# Substitutions in a minibinder against a Capitella teleta CARD domain-containing protein

The target is a CARD domain-containing protein from Capitella teleta, possibly a single domain of it.

Target sequence: MQEQEKDAMRKRNDIIHGLPEKKTYNREERKKENEQHIEKIMDALELNLEIENFYRLGKLPNEDADREHATSRSLKLCFNSEDKVKMFMGRLNKLRDAEEDIKRIRVQHDMNLQEKAEIRELVQEAKNLTLTESGDFVHIVRGRKIIRVKVRKNGQRRREMQEDSTSGS

Starting binder sequence: SEEEEEYLEEALSNAIDLIMDKYGVKDFNEARKILAMALAPYQKNGWLYITEEGLAEYIKEAVEAQ

Every structure and binding effect described here is a computational prediction rather than a measurement.

## 1. Positions 14 and 46

The mutant under evaluation combines N to H at position 14 with G to T at position 46, and it is predicted to bind about as tightly as the baseline, here the starting design. In the binder's first helix, N14 only grazes target G155, and H14 finds no lasting partner. In the loop after the second helix, G46 brushes target V107, Q108 and M111, while T46 brushes only V107.

Elsewhere, binder Y7 gains contact with target R96, while binder L8 and Y49 lose target V149 and L95, respectively. Neither larger side chain builds a firm contact of its own, and neither is kept.

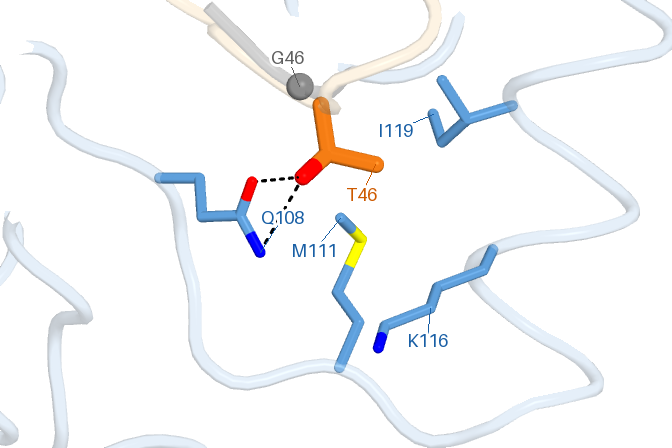
G to T at binder position 46, with the old residue in gray, the new one in orange, and target Q108, M111, K116 and I119 in blue. Here and below, any dashes link polar atoms that lie close in one sampled model; a bond that most other predictions lack is treated as absent in the text.

## 2. Position 53

Against the target, the mutant with E to D at position 53 is predicted to perform on par with the baseline. This third-helix residue keeps its negative charge and becomes shorter, with no stable target contact in either form. Binder R32 stops resting against target T130, at no evident cost. E53 stays.

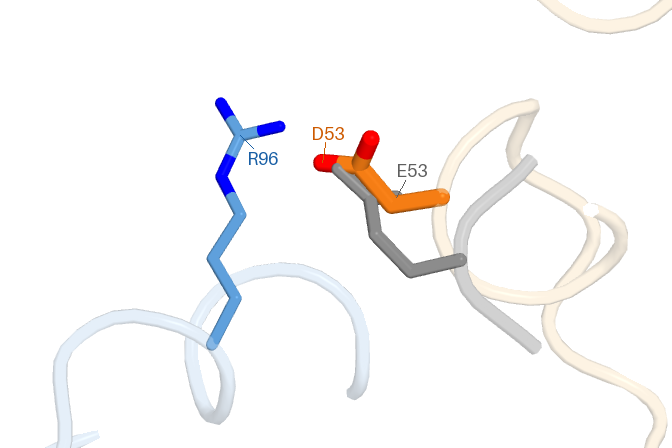
E to D at binder position 53, shown with target R96.

## 3. Position 6

The computed outcome of E to L at position 6 is essentially no change in target engagement. Neither side chain holds on to the target from this spot in the first helix, so the added hydrophobic surface appears to have no partner there. The baseline is unchanged.

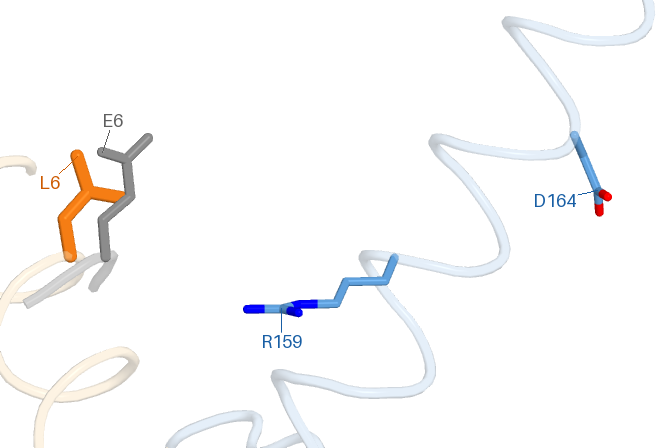
E to L at binder position 6, with target R159 and D164.

## 4. Position 4

Here the substitution is E to N at position 4, and the modelled binding is about as tight as the baseline's. E4, early in the first helix, forms a salt bridge with target R142. The shorter, neutral asparagine gives that up and gains nothing in its place. The bridge therefore seems to contribute little, as is common for ion pairs that compete with water. E4 is retained.

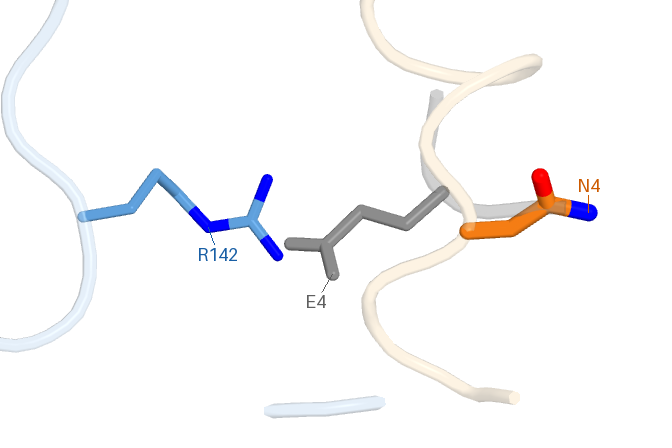
E to N at binder position 4, shown with target R142.

## 5. Positions 8 and 43

With L to W at position 8 and Q to L at position 43, the mutant performs level with the baseline in the prediction. In the first helix, L8 lies against target I140 and V149, and W8 keeps both while also reaching target R142. In the second helix, Q43 contacts target V123 and V141 and hydrogen-bonds to the V141 backbone. Leucine's side chain cannot make that bond, and it settles against target V123 and I140.

Binder L12 also picks up target V138, and binder R32 loses its packing against target T130. Extra nonpolar contact may offset the missing hydrogen bond, but the substitutions are not tested separately. Neither is carried forward.

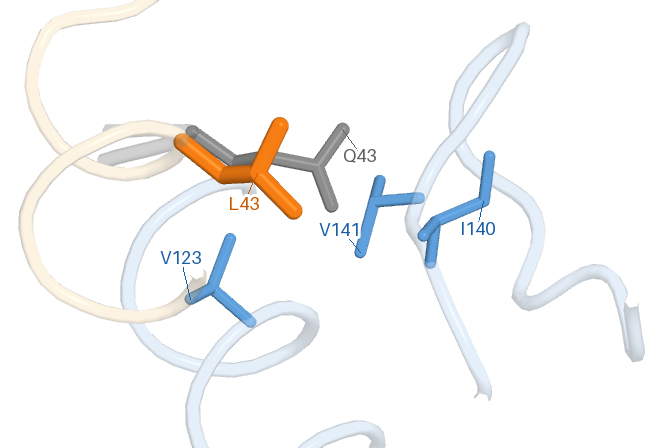
Q to L at binder position 43, with target V123, I140 and V141.

## 6. Position 2

For engagement of the target, E to D at position 2 makes no appreciable predicted difference. The residue sits at the start of the first helix, where neither acid has a persistent target partner. The starting design remains the baseline.

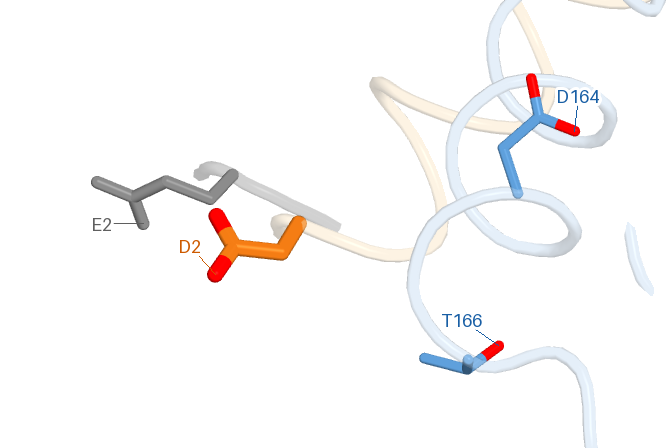
E to D at binder position 2, shown with target D164 and T166.

## 7. Positions 32 and 33

R to K at position 32 and K to R at position 33 are evaluated together, and the resulting binder is expected to be as tight as the baseline. From the second helix, R32 hydrogen-bonds to the backbone of target T130, E133, G135 and F137 and nestles among the surrounding residues. K32 keeps the bonds to E133 and G135, and its packing shrinks to target T130 and V138. Position 33 leans on target L131 in both forms.

Binder Y7 and A36 gain contacts, while binder L8, I16 and D17 lose some. Lysine can still offer a positive group to backbone carbonyls, which may be why the thinner network suffices. Neither substitution is adopted.

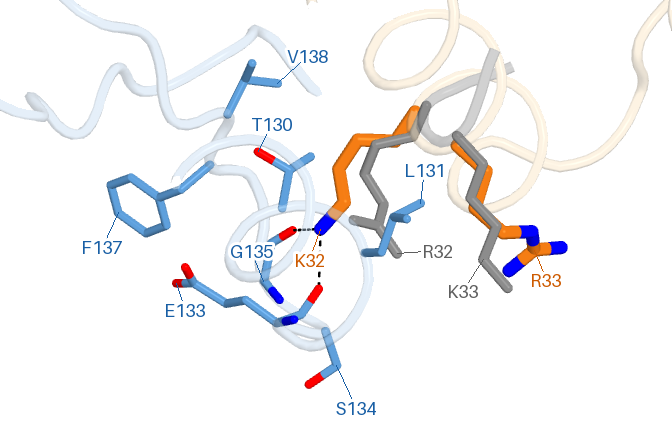
R to K at binder position 32 and K to R at position 33, with target T130, L131, E133, S134, G135, F137 and V138.

## 8. Position 45

The mutant carrying N to Y at position 45 is computed to match the baseline against the target. N45, at the end of the second helix, hydrogen-bonds to target Q108 through its own backbone, so tyrosine can preserve the bond while adding side-chain contact with Q108.

Binder F28 and Y42 gain contact with target K153 and R106, respectively. However, binder D17 and D21 lose their salt bridges to K153, and binder Q43 leaves target V123. The gains and losses may cancel, and N45 stays.

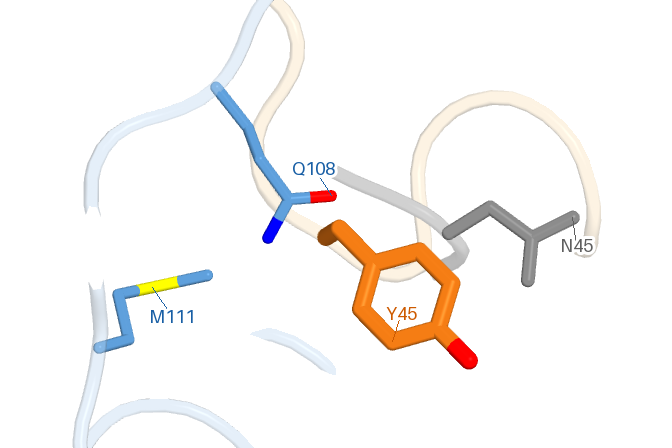
N to Y at binder position 45, shown with target Q108 and M111.

## 9. Position 33

The predicted result of K to R at position 33, now on its own, is unchanged engagement. Both residues lie against target L131, plausibly through the nonpolar stems of their side chains, so the identity of the charged tip may matter little. Neighbouring binder R32 loses its packing against target T130. The baseline keeps K33.

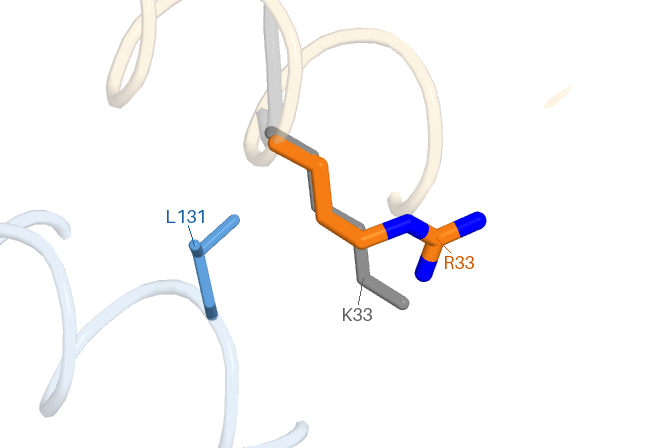
K to R at binder position 33, with target L131.

## 10. Position 2

This mutant tests E to Q at position 2, and its predicted binding is as tight as the baseline's. Glutamine removes the charge and, like glutamate and aspartate before it, makes no steady contact with the target. This end of the first helix appears to lie outside the working interface, and the substitution is dropped.

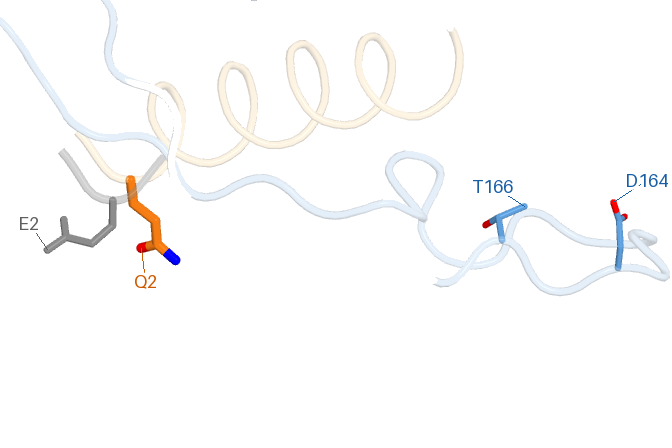
E to Q at binder position 2, shown with target D164 and T166.

## 11. Position 13

Against the target, the mutant with S to D at position 13 is predicted to perform better than the baseline. S13, in the first helix, touches target R152 and hydrogen-bonds to its backbone. D13 preserves both interactions and adds a salt bridge to the R152 side chain. A short acid plausibly suits this basic stretch of the target, which also includes K150 and K153.

Other contacts shift and may contribute. Binder L12 gains target V151, binder L8 loses target V149, binder E4 trades target R142 for G90, and binder L48 moves from target M89 to I119. D13 is carried forward in the new baseline.

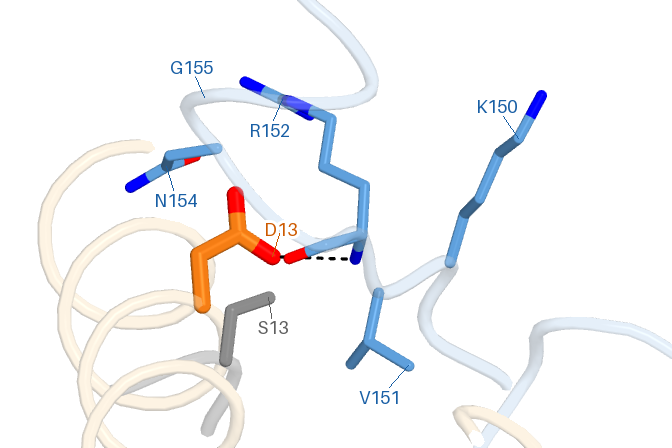
S to D at binder position 13, with target K150, V151, R152, N154 and G155.

## 12. Position 43

The outcome of Q to R at position 43 is a predicted loss of engagement relative to the baseline. Arginine keeps glutamine's contact with target V123 and its hydrogen bond to the target V141 backbone, but no longer packs against V141. Binder L39, L48 and Y49 lose target I140, I119 and M89, respectively, although binder E4, R32 and L48 regain earlier contacts.

Leucine also gave up V141, alongside W8, without a penalty, so that contact alone is an unlikely explanation. More probably, a long, positive side chain fits poorly on this nonpolar patch next to target R142 and unsettles its neighbours. Q43 stays.

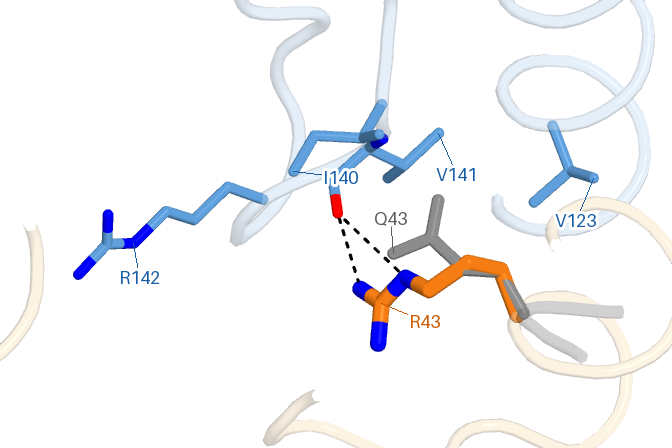
Q to R at binder position 43, shown with target V123, I140, V141 and R142.

## 13. Position 40

Under evaluation is A to L at position 40, which gives a binder modelled to be about as tight as the baseline. A40, in the second helix, sits against target K127, and leucine extends that contact to V123 and Q124 on the same target helix. There is evidently room for a larger residue, but the contacts do not explain why filling it brings no benefit. A40 is retained.

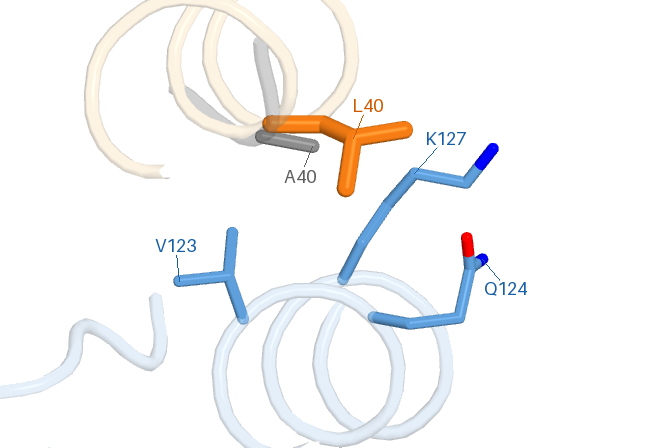
A to L at binder position 40, with target V123, Q124 and K127.

## 14. Positions 44 and 51

The mutant with K to A at position 44 and T to Q at position 51 outperforms the baseline in the prediction. K44, in the second helix, lies along target R120, V123 and Q124 and hydrogen-bonds to Q124, whereas A44 only skims R120 and V123. In the binder's loop, Q51 keeps threonine's contact with target L92 and adds hydrogen bonds to the backbone of target I105 and V107. Glutamine reaches farther, and its amide can both donate and accept such bonds.

Binder E53 also ceases to sit close to the like-charged target E100, while binder Q43 and I50 lose target V123 and I140, respectively. The new backbone bonds are a plausible source of the gain, but removing a positive charge beside target R120 could help too, and neither substitution is isolated. Both join D13 in the baseline.

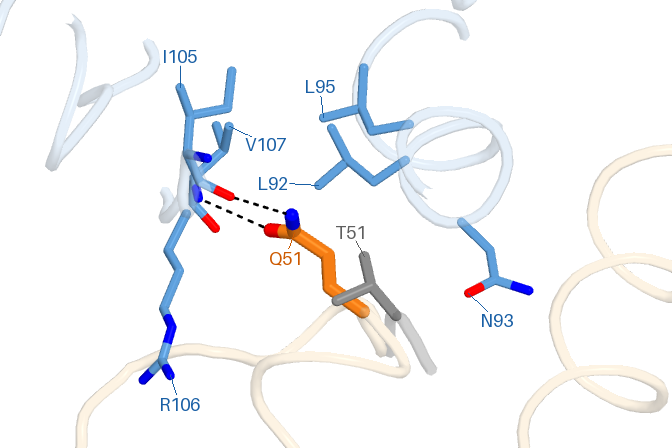
T to Q at binder position 51, shown with target L92, N93, L95, I105, R106 and V107.

## 15. Position 30

The effect of E to A at position 30 on computed target engagement is negligible. Neither residue has a lasting target contact from this part of the second helix, and alanine is generally comfortable in helices. The baseline stays as it is.

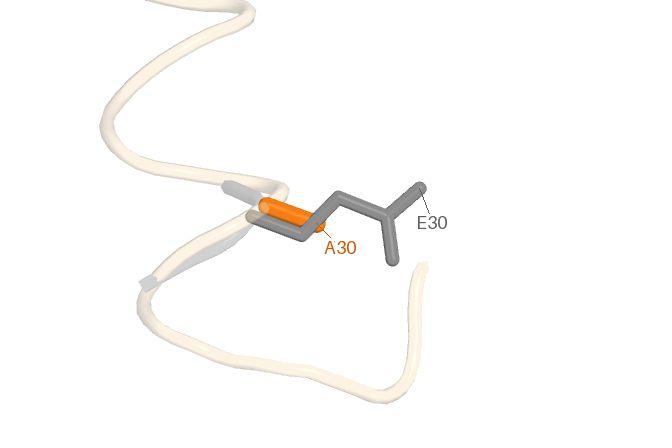
E to A at binder position 30, with no target residue near enough to be drawn.

## 16. Positions 10 and 17

The pair being tested is E to P at position 10 and D to S at position 17, and the mutant is predicted to bind as tightly as the baseline. Both lie in the first helix. P10 loses the salt bridge that E10 makes with target R96. S17 loses the hydrogen bond from D17 to the target N154 backbone and only lightly touches target K153 and N154.

Binder N14 gains a hydrogen bond to target N154, which may partly compensate. Proline usually strains a helix, and the contacts do not show why it is tolerated here. Neither substitution is kept.

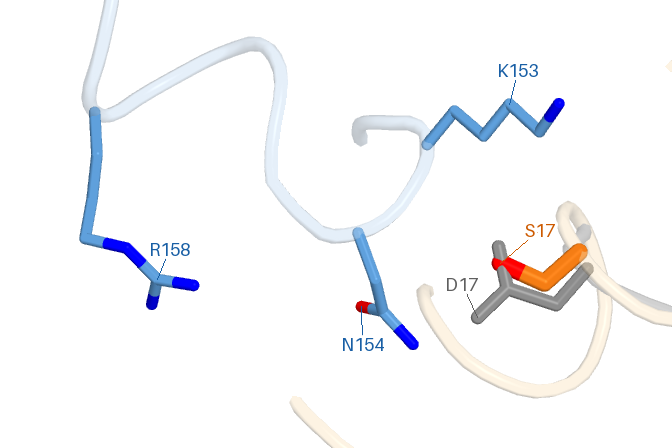
D to S at binder position 17, with target K153, N154 and R158.

## 17. Positions 12 and 44

Against the target, the mutant with L to D at position 12 and A to K at position 44 is predicted to perform far worse than the baseline. Beforehand, L12 in the first helix rests against target V149 and V151, and A44 makes only glancing contact with target R120 and V123. The mutant cannot be placed reliably on the target, so its contacts are unknown.

Earlier designs accommodate K44, which makes D12 the likelier cause, though it is not tested alone. Pressing a carboxylate against valines would strip it of water without supplying a polar partner, while also removing leucine's hydrophobic contact. Both substitutions are discarded.

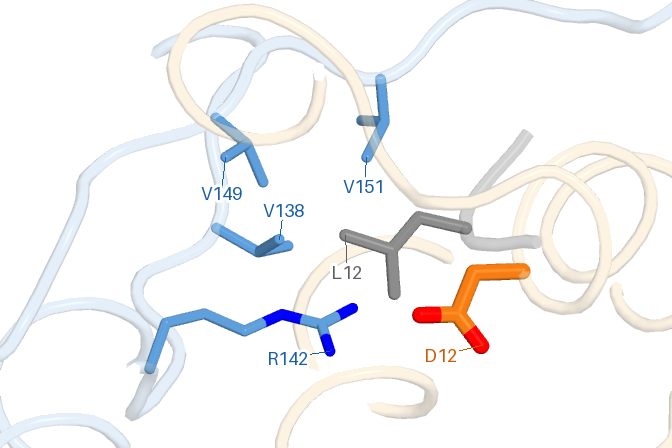
L to D at binder position 12, shown with target V138, R142, V149 and V151.

## The final design and what the target favors

The best design overall carries S to D at position 13, K to A at position 44 and T to Q at position 51. It is predicted to bind better than the starting design, and its interface is modelled with confidence.

Final binder sequence: SEEEEEYLEEALDNAIDLIMDKYGVKDFNEARKILAMALAPYQANGWLYIQEEGLAEYIKEAVEAQ

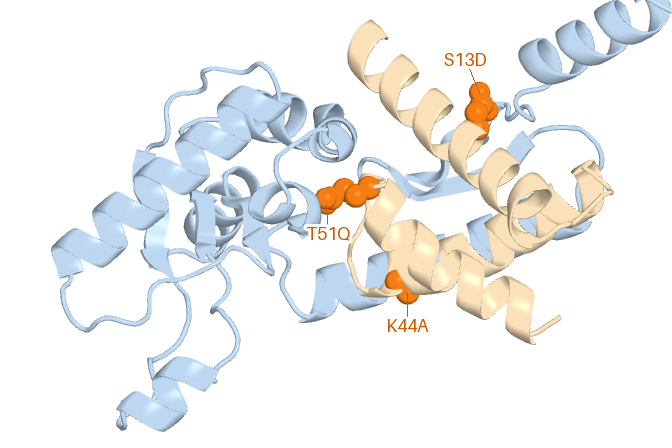
The whole final complex, with the target in pale blue, the binder in pale orange, and the side chains that differ from the start as orange spheres.

Along the binder's first helix, the predictions favor nonpolar side chains against the target's strands, with L8 on target I140, L12 on V149 and V151, and I16 on V151. Beside them, aspartate is preferred to serine at position 13, facing target R152. Its backbone hydrogen bond persists in the final model but its salt bridge does not, so the advantage may reflect a general match of charge.

In the second helix, binder F28 and L39 extend the nonpolar contact, while R32 and Q43 hydrogen-bond to the target backbone. Lysine at 32 and leucine at 43 are each tolerated within a paired substitution. In the loop, binder W47, L48 and Y49 supply bulky packing, though none is varied, and the predictions favor glutamine at 51, reaching the backbone of target I105 and V107, together with alanine at 44.

The substitutions tried at binder positions 2, 6, 30 and 53 offer no predicted gain, nor does extra bulk at 40 or 45, and the salt bridges from positions 4 and 10 appear dispensable. The predictions favor avoiding arginine at 43 and, most strongly though by inference from a paired substitution, keeping position 12 hydrophobic rather than acidic.